The target was a MobA-like NTP transferase domain-containing protein from Spirosoma.

Target sequence: MRIATIILAAGSSSRLGGEPKQLLTANGTTLVRRIAEAAVSLQAGPVVAVLGANSERIQAEISNLPLYYPINPNWAEGMASSLQVGLTALSDEPLDAFLVVLTDQPYVTTELLQQLITARHETGRGIVACRYGESGHLGVPALFDIRYQSEFMRLTGDVGARKLIRMYANDCAEIPFPLAAIDLDTWQDVDAWREAERDKQQTEK

Starting nanobody binder, numbered sequentially: QVQLQESGGGLVQAGGSLRLSCAASGNSISRKIMGWYRQAPGKEREFVAAIQTERQTNYADSVKGRFTISRDNAKNTVYLQMNSLKPEDTAVYYCASGFGTYWGQGTQVTVSS

Computed backbone of the complex, before any changes:
Amino acid sequence: MRIATIILAAGSSSRLGGEPKQLLTANGTTLVRRIAEAAVSLQAGPVVAVLGANSERIQAEISNLPLYYPINPNWAEGMASSLQVGLTALSDEPLDAFLVVLTDQPYVTTELLQQLITARHETGRGIVACRYGESGHLGVPALFDIRYQSEFMRLTGDVGARKLIRMYANDCAEIPFPLAAIDLDTWQDVDAWREAERDKQQTEK
Amino acid sequence: QVQLQESGGGLVQAGGSLRLSCAASGNSISRKIMGWYRQAPGKEREFVAAIQTERQTNYADSVKGRFTISRDNAKNTVYLQMNSLKPEDTAVYYCASGFGTYWGQGTQVTVSS
């Protein structure tokens, strides 16, 4: 079974004073590097990081890892084009499924990604998505059977994986992961993440 | 569908150089990600280098600055130029496509102190 991981790293961010979210650090490690390492450590199949804005700076953080990093020149058009670049980069690979992961969810781990894979095997469902707390909203990280590739290739604009999760709810299993709802939108969010990472390092004596 | 054959391994003194070749047959490698991995005795296979385009190359930290991956699409061949070799570079070196979808049989590199 070969399961690819597509990391969506192409967007720009102006919410944090124009600083690229992908390059924010905790304990000396960038957010994009943490997510890329988690995906590579899964050892489930190829890893693709779709770049766009700030591609040279982001590439420098991940080019020591065994992953693809295609550049989406149309990243400003929206998330659909970046998903399509990622899938196109994998078109010659024999895949059973693929994971979709964002860079701004700092609490995603290899263990969570493995839980999504295990849930696909146990339930036989074509989609496995994260449940974002009490609201019951489903989102990424999510796993899609390869048969959904054609649905992704038909997406346009700012539409992403969440639309397909809603459209195919009858073929979806869930993993509870309320931390997936936490993204880095403010400097308070960034400070909280950095504090949590420092606490982990201090307790690893 | 793609078949990979490595060559160019051998015995070399520390500080020396070798150039490995990986000839591909069955399919063109011109648009494929291609890579080199190595396995020392008693250790797990580890990533060495990969190439997507001439400008998109990946190197493990242990080899960066000393090794160069390149490709000749006309010959359907990938190369690994290994400079400033160290005894810890001793391993069987494997060519791979798609980050391990297809593998060659490997070529032995031995670096004497």
């Amino acid at each position: 079974m070969r399961i690819a991981t597509i990391i969506l790293a192409a967007g720009s961010s102006s919410r944090l004073g124009g600083e690229p979210k992908q390059l924010l650090t905790a304990n000396g490690t960038t957010l994009v590097r943490r997510i890329a390492e988690a995906a590579v450590s899964l050892q489930a199949g190829p890893v693709v990081a779709v770049l766009g804005a700030n591609s040279e700076r982001i590439q420098a953080e991940i080019s020591n890892l065994p992953l693809y990093y295609p550049i989406n020149p149309n990243w400003a058009e929206g998330m659909a084009s970046s998903l399509q670049v990622g899938l196109t980069a994998l078109s010659d690979e024999p895949l059973d499924a693929f994971l979709v992961v964002l860079t701004d969810q700092p609490y995603v781990t290899t263990e969570l990604l493995q839980q999504l894979i295990t849930a696909r095997h146990e339930t036989g469902r074509g989609i496995v998505a994260c449940r974002y707390g009490e609201s019951g909203h489903l989102g990424v990280p999510a796993l899609f059977d390869i048969r959904y590739q054609s649905e992704f290739m038909r997406l346009t604009g700012d539409v992403g994986a969440r639309k397909l999760i809603r459209m195919y709810a009858n073929d979806c299993a869930e993993i509870p992961f309320p931390l997936a709802a936490i993204d880095l939108d403010t400097w308070q969010d960034v400070d909280a993440w950095r504090e949590a990472e420092r606490d982990k390092q201090q307790t690893e004596k | 569908q793609v078949q990979l054959q490595e060559s160019g391994g051998g015995l070399v003194q520390a500080g020396g150089s070798l150039r490995l070749s990986c000839a591909a047959s069955g399919n063109s490698i011109s648009r494929k990600i291609m890579g080199w991995y190595r396995q020392a005795p008693g250790k797990e296979r580890e990533f060495v280098a990969a190439i997507q385009t001439e400008r998109q190359t990946n190197y493990a930290d242990s080899v960066k600055g000393r090794f160069t991956i390149s490709r000749d699409n006309a010959k359907n061949t990938v190369y690994l130029q290994m400079n400033s070799l160290k005894p810890e570079d001793t391993a069987v070196y494997y060519c791979a496509s798609g980050f391990g979808t297809y593998w060659g049989q490997g070529t032995q590199v031995t670096v004497s102190s």

All structures and effects on binding described here were computed, not measured.

The first design introduced T57D, Y59M, G98D and F99N into the binder. T57 and Y59 had made backbone hydrogen bonds to target Y69 and S63, G98 had grazed the surface, and F99 had packed against target P66, L67 and Y68. Predicted affinity fell sharply, and no reliable complex emerged. Polar side chains at 98 and 99 may have suited this hydrophobic patch poorly.

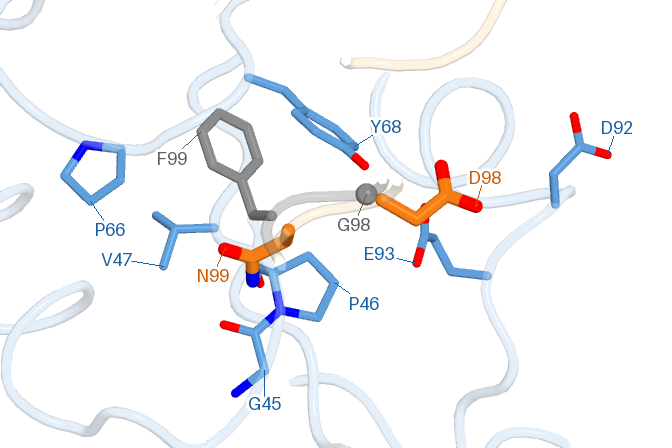
F99N and G98D overlaid on the starting pose near target P46, Y68 and E93, with old side chains gray, new ones orange and target residues blue. Each close-up shows one of several predicted models, with close polar atoms joined by dashes; the text goes by what most predictions agree on, which may be fewer bonds.

Q56Y, F99L, G100H and T101I came next. Q56 had bonded to the backbone of target Y69, G100 had brushed target R2, and T101 had hydrogen-bonded to target R2 and E93. The set was predicted to be very harmful. Its pose was uncertain, although losing polar groups and the F99 ring could have contributed.

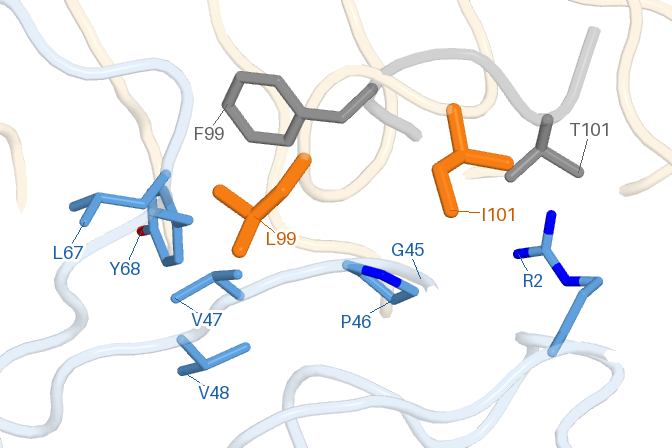
F99L and T101I near target R2, P46 and Y68.

I33L, T57N, G98L and T101S included a change to the CDR1 isoleucine resting on target Y68. Predicted affinity rose, and this design became the template for further substitutions. L33 retained Y68, S101 retained target E93, and N57 lost its backbone bond. L98 now packed against target P66, L67 and Y68, plausibly burying more nonpolar surface, though its effect was not isolated.

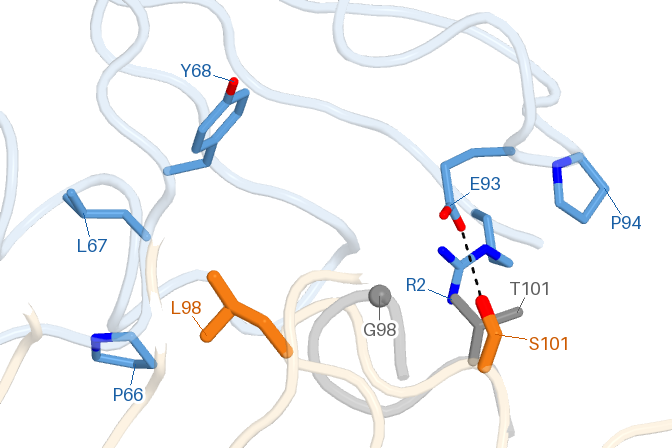
T101S and G98L near target P66, L67, Y68 and E93.

L33Y, Q52L, Q56Y and F99Y followed. In the template, Q52 bonded to the backbone of target L67, and F99 nestled among target P46, V48, Y68, L90 and E93. The design was far less likely to bind, by the model, and had no dependable pose. Removing the glutamine amides or burying a hydroxyl at 99 may have been costly.

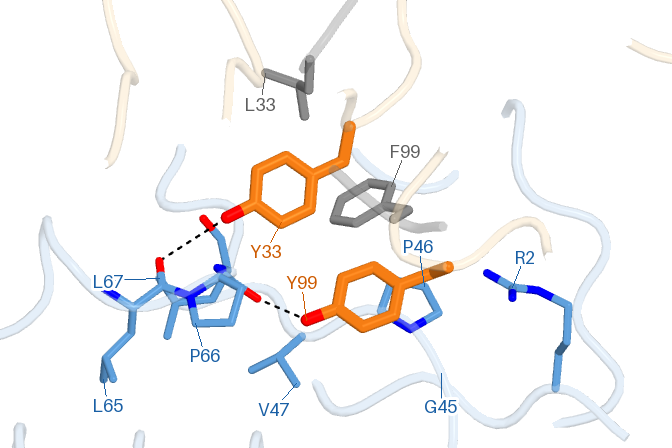
F99Y and L33Y near target R2, P46 and L67.

In the design with L33F, R55S, Y59Q and S101N, the replaced arginine had hydrogen-bonded to target Q59 and lain against target Y69 and I71. The combination was expected to hurt. Binder F33 added contact with target L67, but binder S55 held nothing steadily, N101 lost target E93, and Q56 and N58 lost bonds to target Y69. A looser hold on that tyrosine was a possible cause.

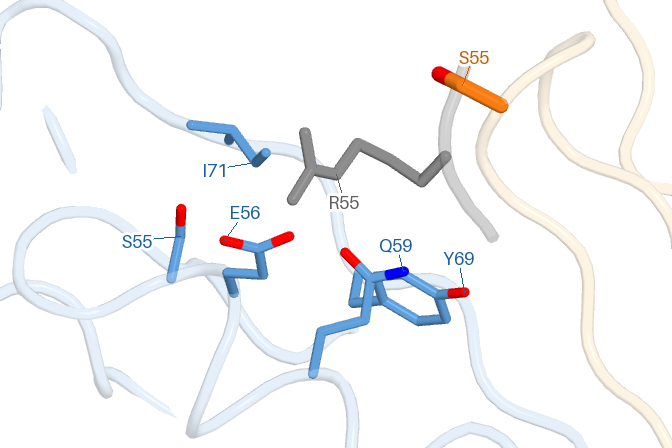
R55S near target Q59, Y69 and I71.

N57S, N58Y, L98T and S101P removed, among other side chains, that of N58, which bonded to target Y69 and the backbone of target L65 and L67. A large loss of affinity was predicted, with no credible pose. Tyrosine probably could not reproduce the compact amide's bonding, and threonine offered less nonpolar surface than L98.

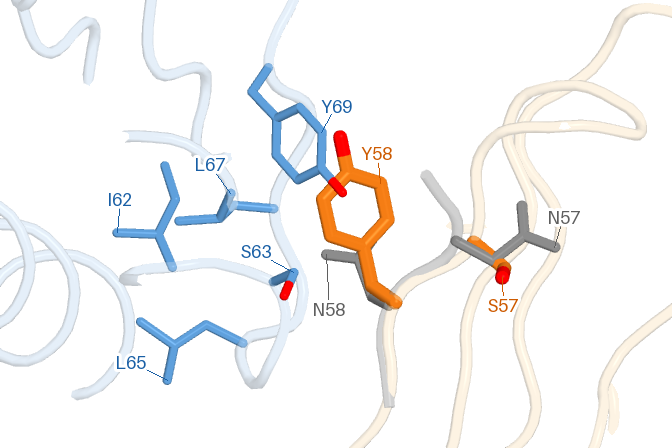
N58Y and N57S overlaid on the template pose near target S63, L65, L67 and Y69.

L33Y, Q52W, R55T and N57I altered residues lying along target Y68 and Y69. These substitutions were expected to hurt considerably. Y33 bonded to the backbone of target L67 and W52 packed on Y68, but T55 made no lasting contact, Q56 lost its bond to Y69, and L98 left target P66. The larger rings may have displaced their neighbours.

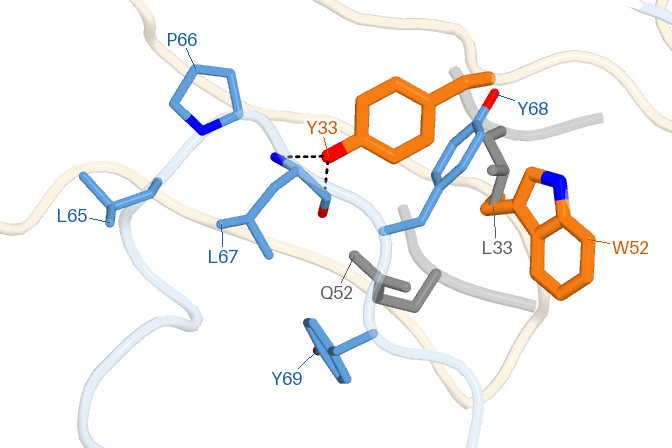
Q52W and L33Y near target L67, Y68 and Y69.

The next design combined L33M, R55S, N57K and Y59L. N57 had only skimmed target S63 and Y69, while Y59 paired its backbone with S63. The set was predicted to be helpful and became the template. M33 and L59 preserved their predecessors' contacts, and the backbones of binder S55 and K57 bonded to target Q59 and Y69. Q56 bonded to the Y69 backbone and K32 formed a salt bridge with target D92, although Q52 released target L67. Better seating of CDR2 seemed a likely explanation, since R55S had also appeared in an unfavourable design.

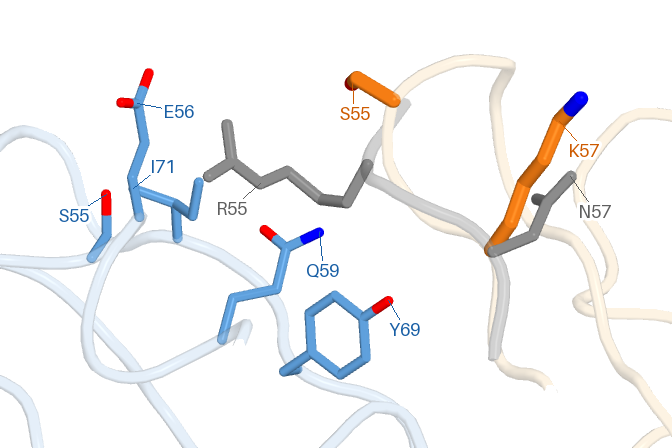
R55S and N57K near target Q59, Y69 and I71.

Q52R, S55A, K57T and F99D changed a contact with target Y68, the backbone-bonded positions 55 and 57, and the enclosed phenylalanine. Predicted affinity dropped steeply, and the complex could not be placed reliably. Aspartate at 99 would have brought negative charge beside target L90 and E93, a probable penalty.

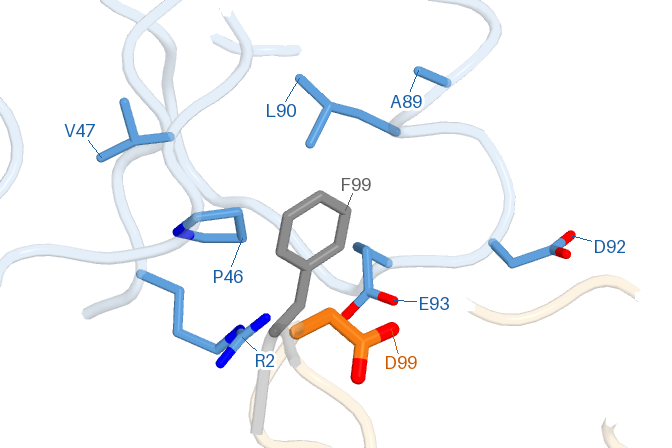
F99D overlaid on the template pose near target P46, L90 and E93.

Q56H, N58Y, L59W and F99Y placed new rings at sites touching target S63, Y69 and the hollow around V48. By the model, binding became much less likely. No convincing pose was found, perhaps because the rings crowded closely fitted positions.

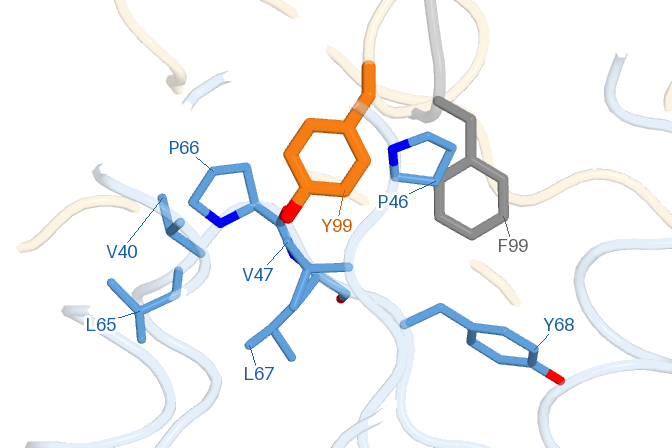
F99Y overlaid on the template pose near target P46, V47 and Y68.

Q56I, K57S, L59N and F99V replaced residues bonded to target Y69 and S63, along with the CDR3 ring. They were predicted to be strongly harmful, leaving the pose unresolved. Isoleucine lacked the Q56 amide, and valine was probably too short to replace F99.

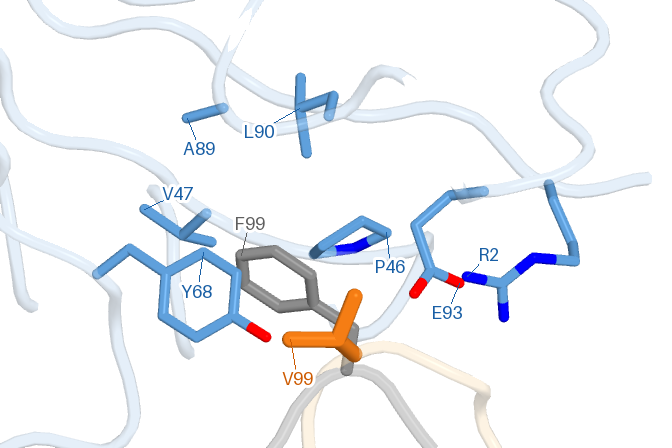
F99V near target P46, Y68 and L90.

S55T, L59M, L98W and F99L changed backbone partners of target Q59 and S63 and the CDR3 residues flanking target Y68. Computed affinity declined greatly. W98 reached target P46 but lost P66, L99 lost target V48, Y68 and L90, and N58 lost its bond to target Y69. Extra bulk at 98 apparently could not compensate for less at 99.

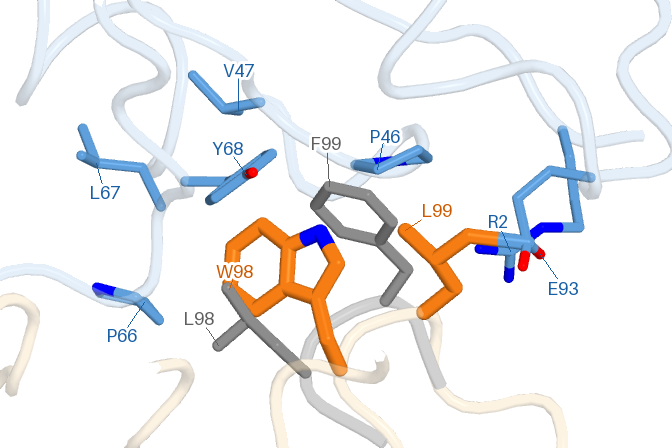
F99L and L98W near target P46, P66, L67 and Y68.

S55A, K57R, N58S and S101D involved residues bonded to target Q59, Y69, L65, L67 and E93. The design was expected to bind far more weakly. R57 kept its backbone bond, but S58 retained only L65, and A55 and D101 made no stable contact. A salt bridge from D61 to target R33 appeared, while that of K32 disappeared. Serine was probably too short at 58, and E93 may have repelled D101.

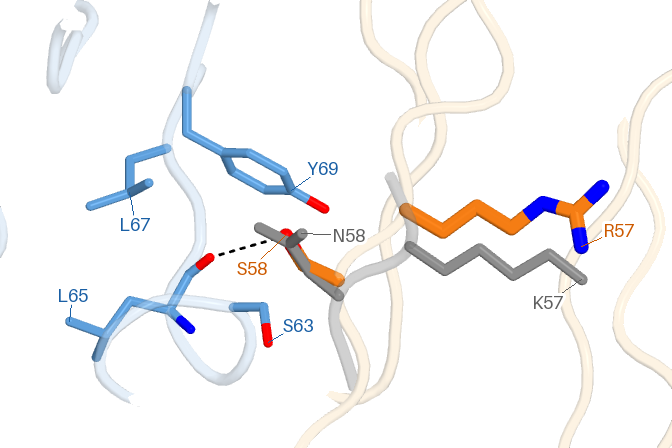
N58S and K57R near target S63, L65, L67 and Y69.

K32Q, N58T, L59E and S101H altered the partner of target D92 and residues bonded to target L65, S63 and E93. The predicted harm was severe, with no trustworthy pose. Losing both the lysine charge and the N58 amide offered a plausible explanation.

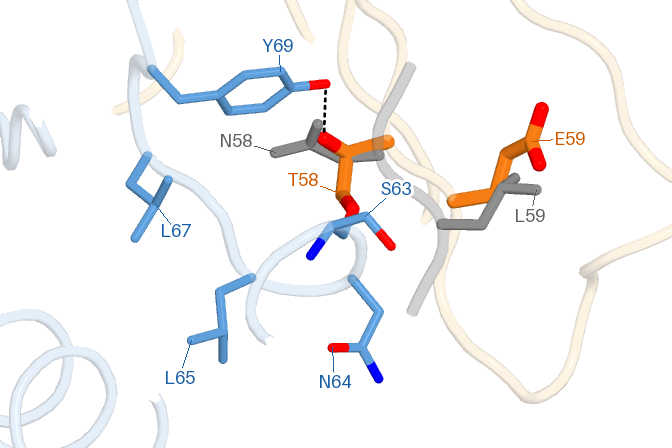
N58T and L59E near target S63, L65, L67 and Y69.

Q52L, L59F, L98W and F99Y changed residues surrounding target Y68 and the backbone partner of target S63. Modelled affinity fell markedly. The pose was indeterminate, so crowding by the enlarged CDR3 side chains remained conjecture.

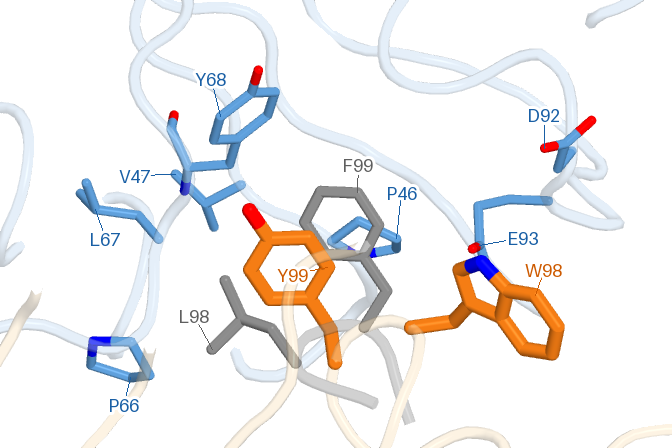
F99Y and L98W overlaid on the template pose near target P46, P66 and Y68.

M33S, Q56Y, L59Y and F99A replaced side chains packed against target Y68 and Y69 and again varied position 59. They were expected to hurt badly and gave no settled complex. Serine and alanine probably left Y68 poorly covered.

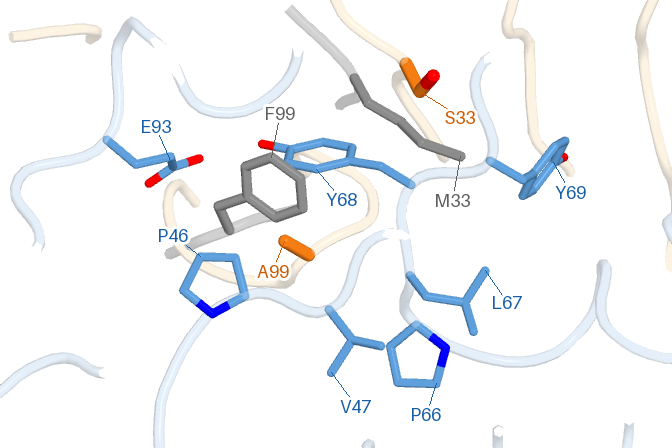
F99A and M33S near target P46, L67 and Y68.

S55R, Q56Y, L98G and S101T restored three starting residues and replaced the glutamine bonded to target Y69. The design was much less likely to bind, by the model. R55 found no steady partner, and Y56 packed on target Y69 and I71 without the hydrogen bond. G98 and T101 bonded to target R2, but the leucine packing vanished and F99 lost R2 and target L90. These losses presumably outweighed the gains.

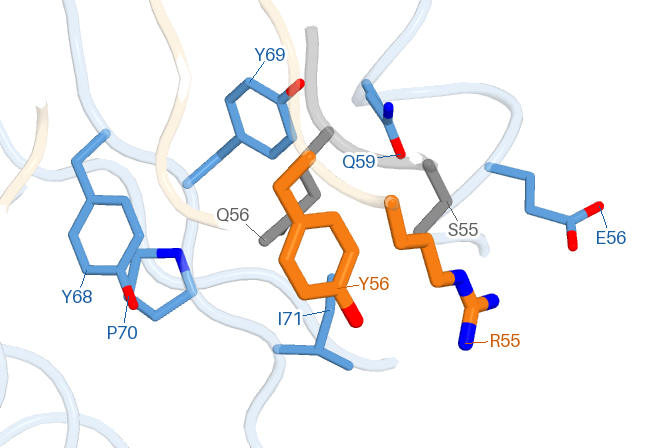
Q56Y and S55R near target Q59, Y69 and I71.

The best design overall was the eighth, carrying I33M, R55S, T57K, Y59L, G98L and T101S relative to the start. Its predicted affinity was much higher than the starting binder's, and its interface was modelled with confidence.

Final sequence: QVQLQESGGGLVQAGGSLRLSCAASGNSISRKMMGWYRQAPGKEREFVAAIQTESQKNLADSVKGRFTISRDNAKNTVYLQMNSLKPEDTAVYYCASLFGSYWGQGTQVTVSS

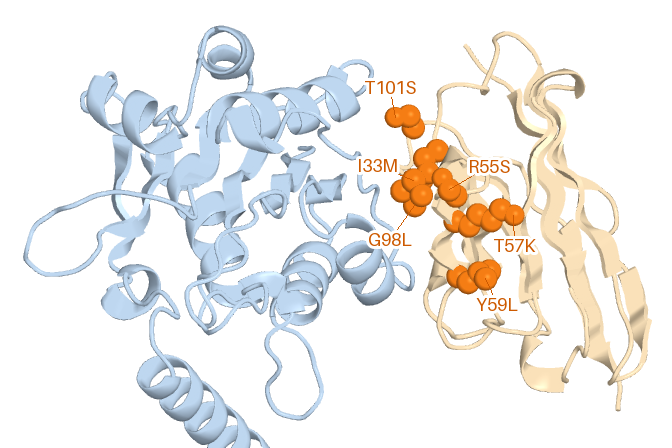
The final complex, with the target pale blue, the binder pale orange and side chains differing from the start as orange spheres.

Overall, the predictions favoured a binder that combined hydrogen bonds along target S63 to Y69 with nonpolar packing around target Y68. The polar contacts came from the amides of N58 and Q56 and the backbone at 55, 57 and 59. The packing came from phenylalanine at 99, leucine at 98, an aliphatic residue at 33 and Q52, with framework F47 against target L65 and P66. At the edges, K32 paired with target D92, S101 with target E93, and D61 with target N64.

Every design that replaced Q52, Q56, N58 or F99 was predicted to be far worse, even with tyrosine or leucine at 99. The predictions also disfavoured aromatic rings at 33, tryptophan at 98 and acidic residues in CDR3. Because substitutions always came in groups, these preferences were inferred from recurring patterns and were not established for any single residue.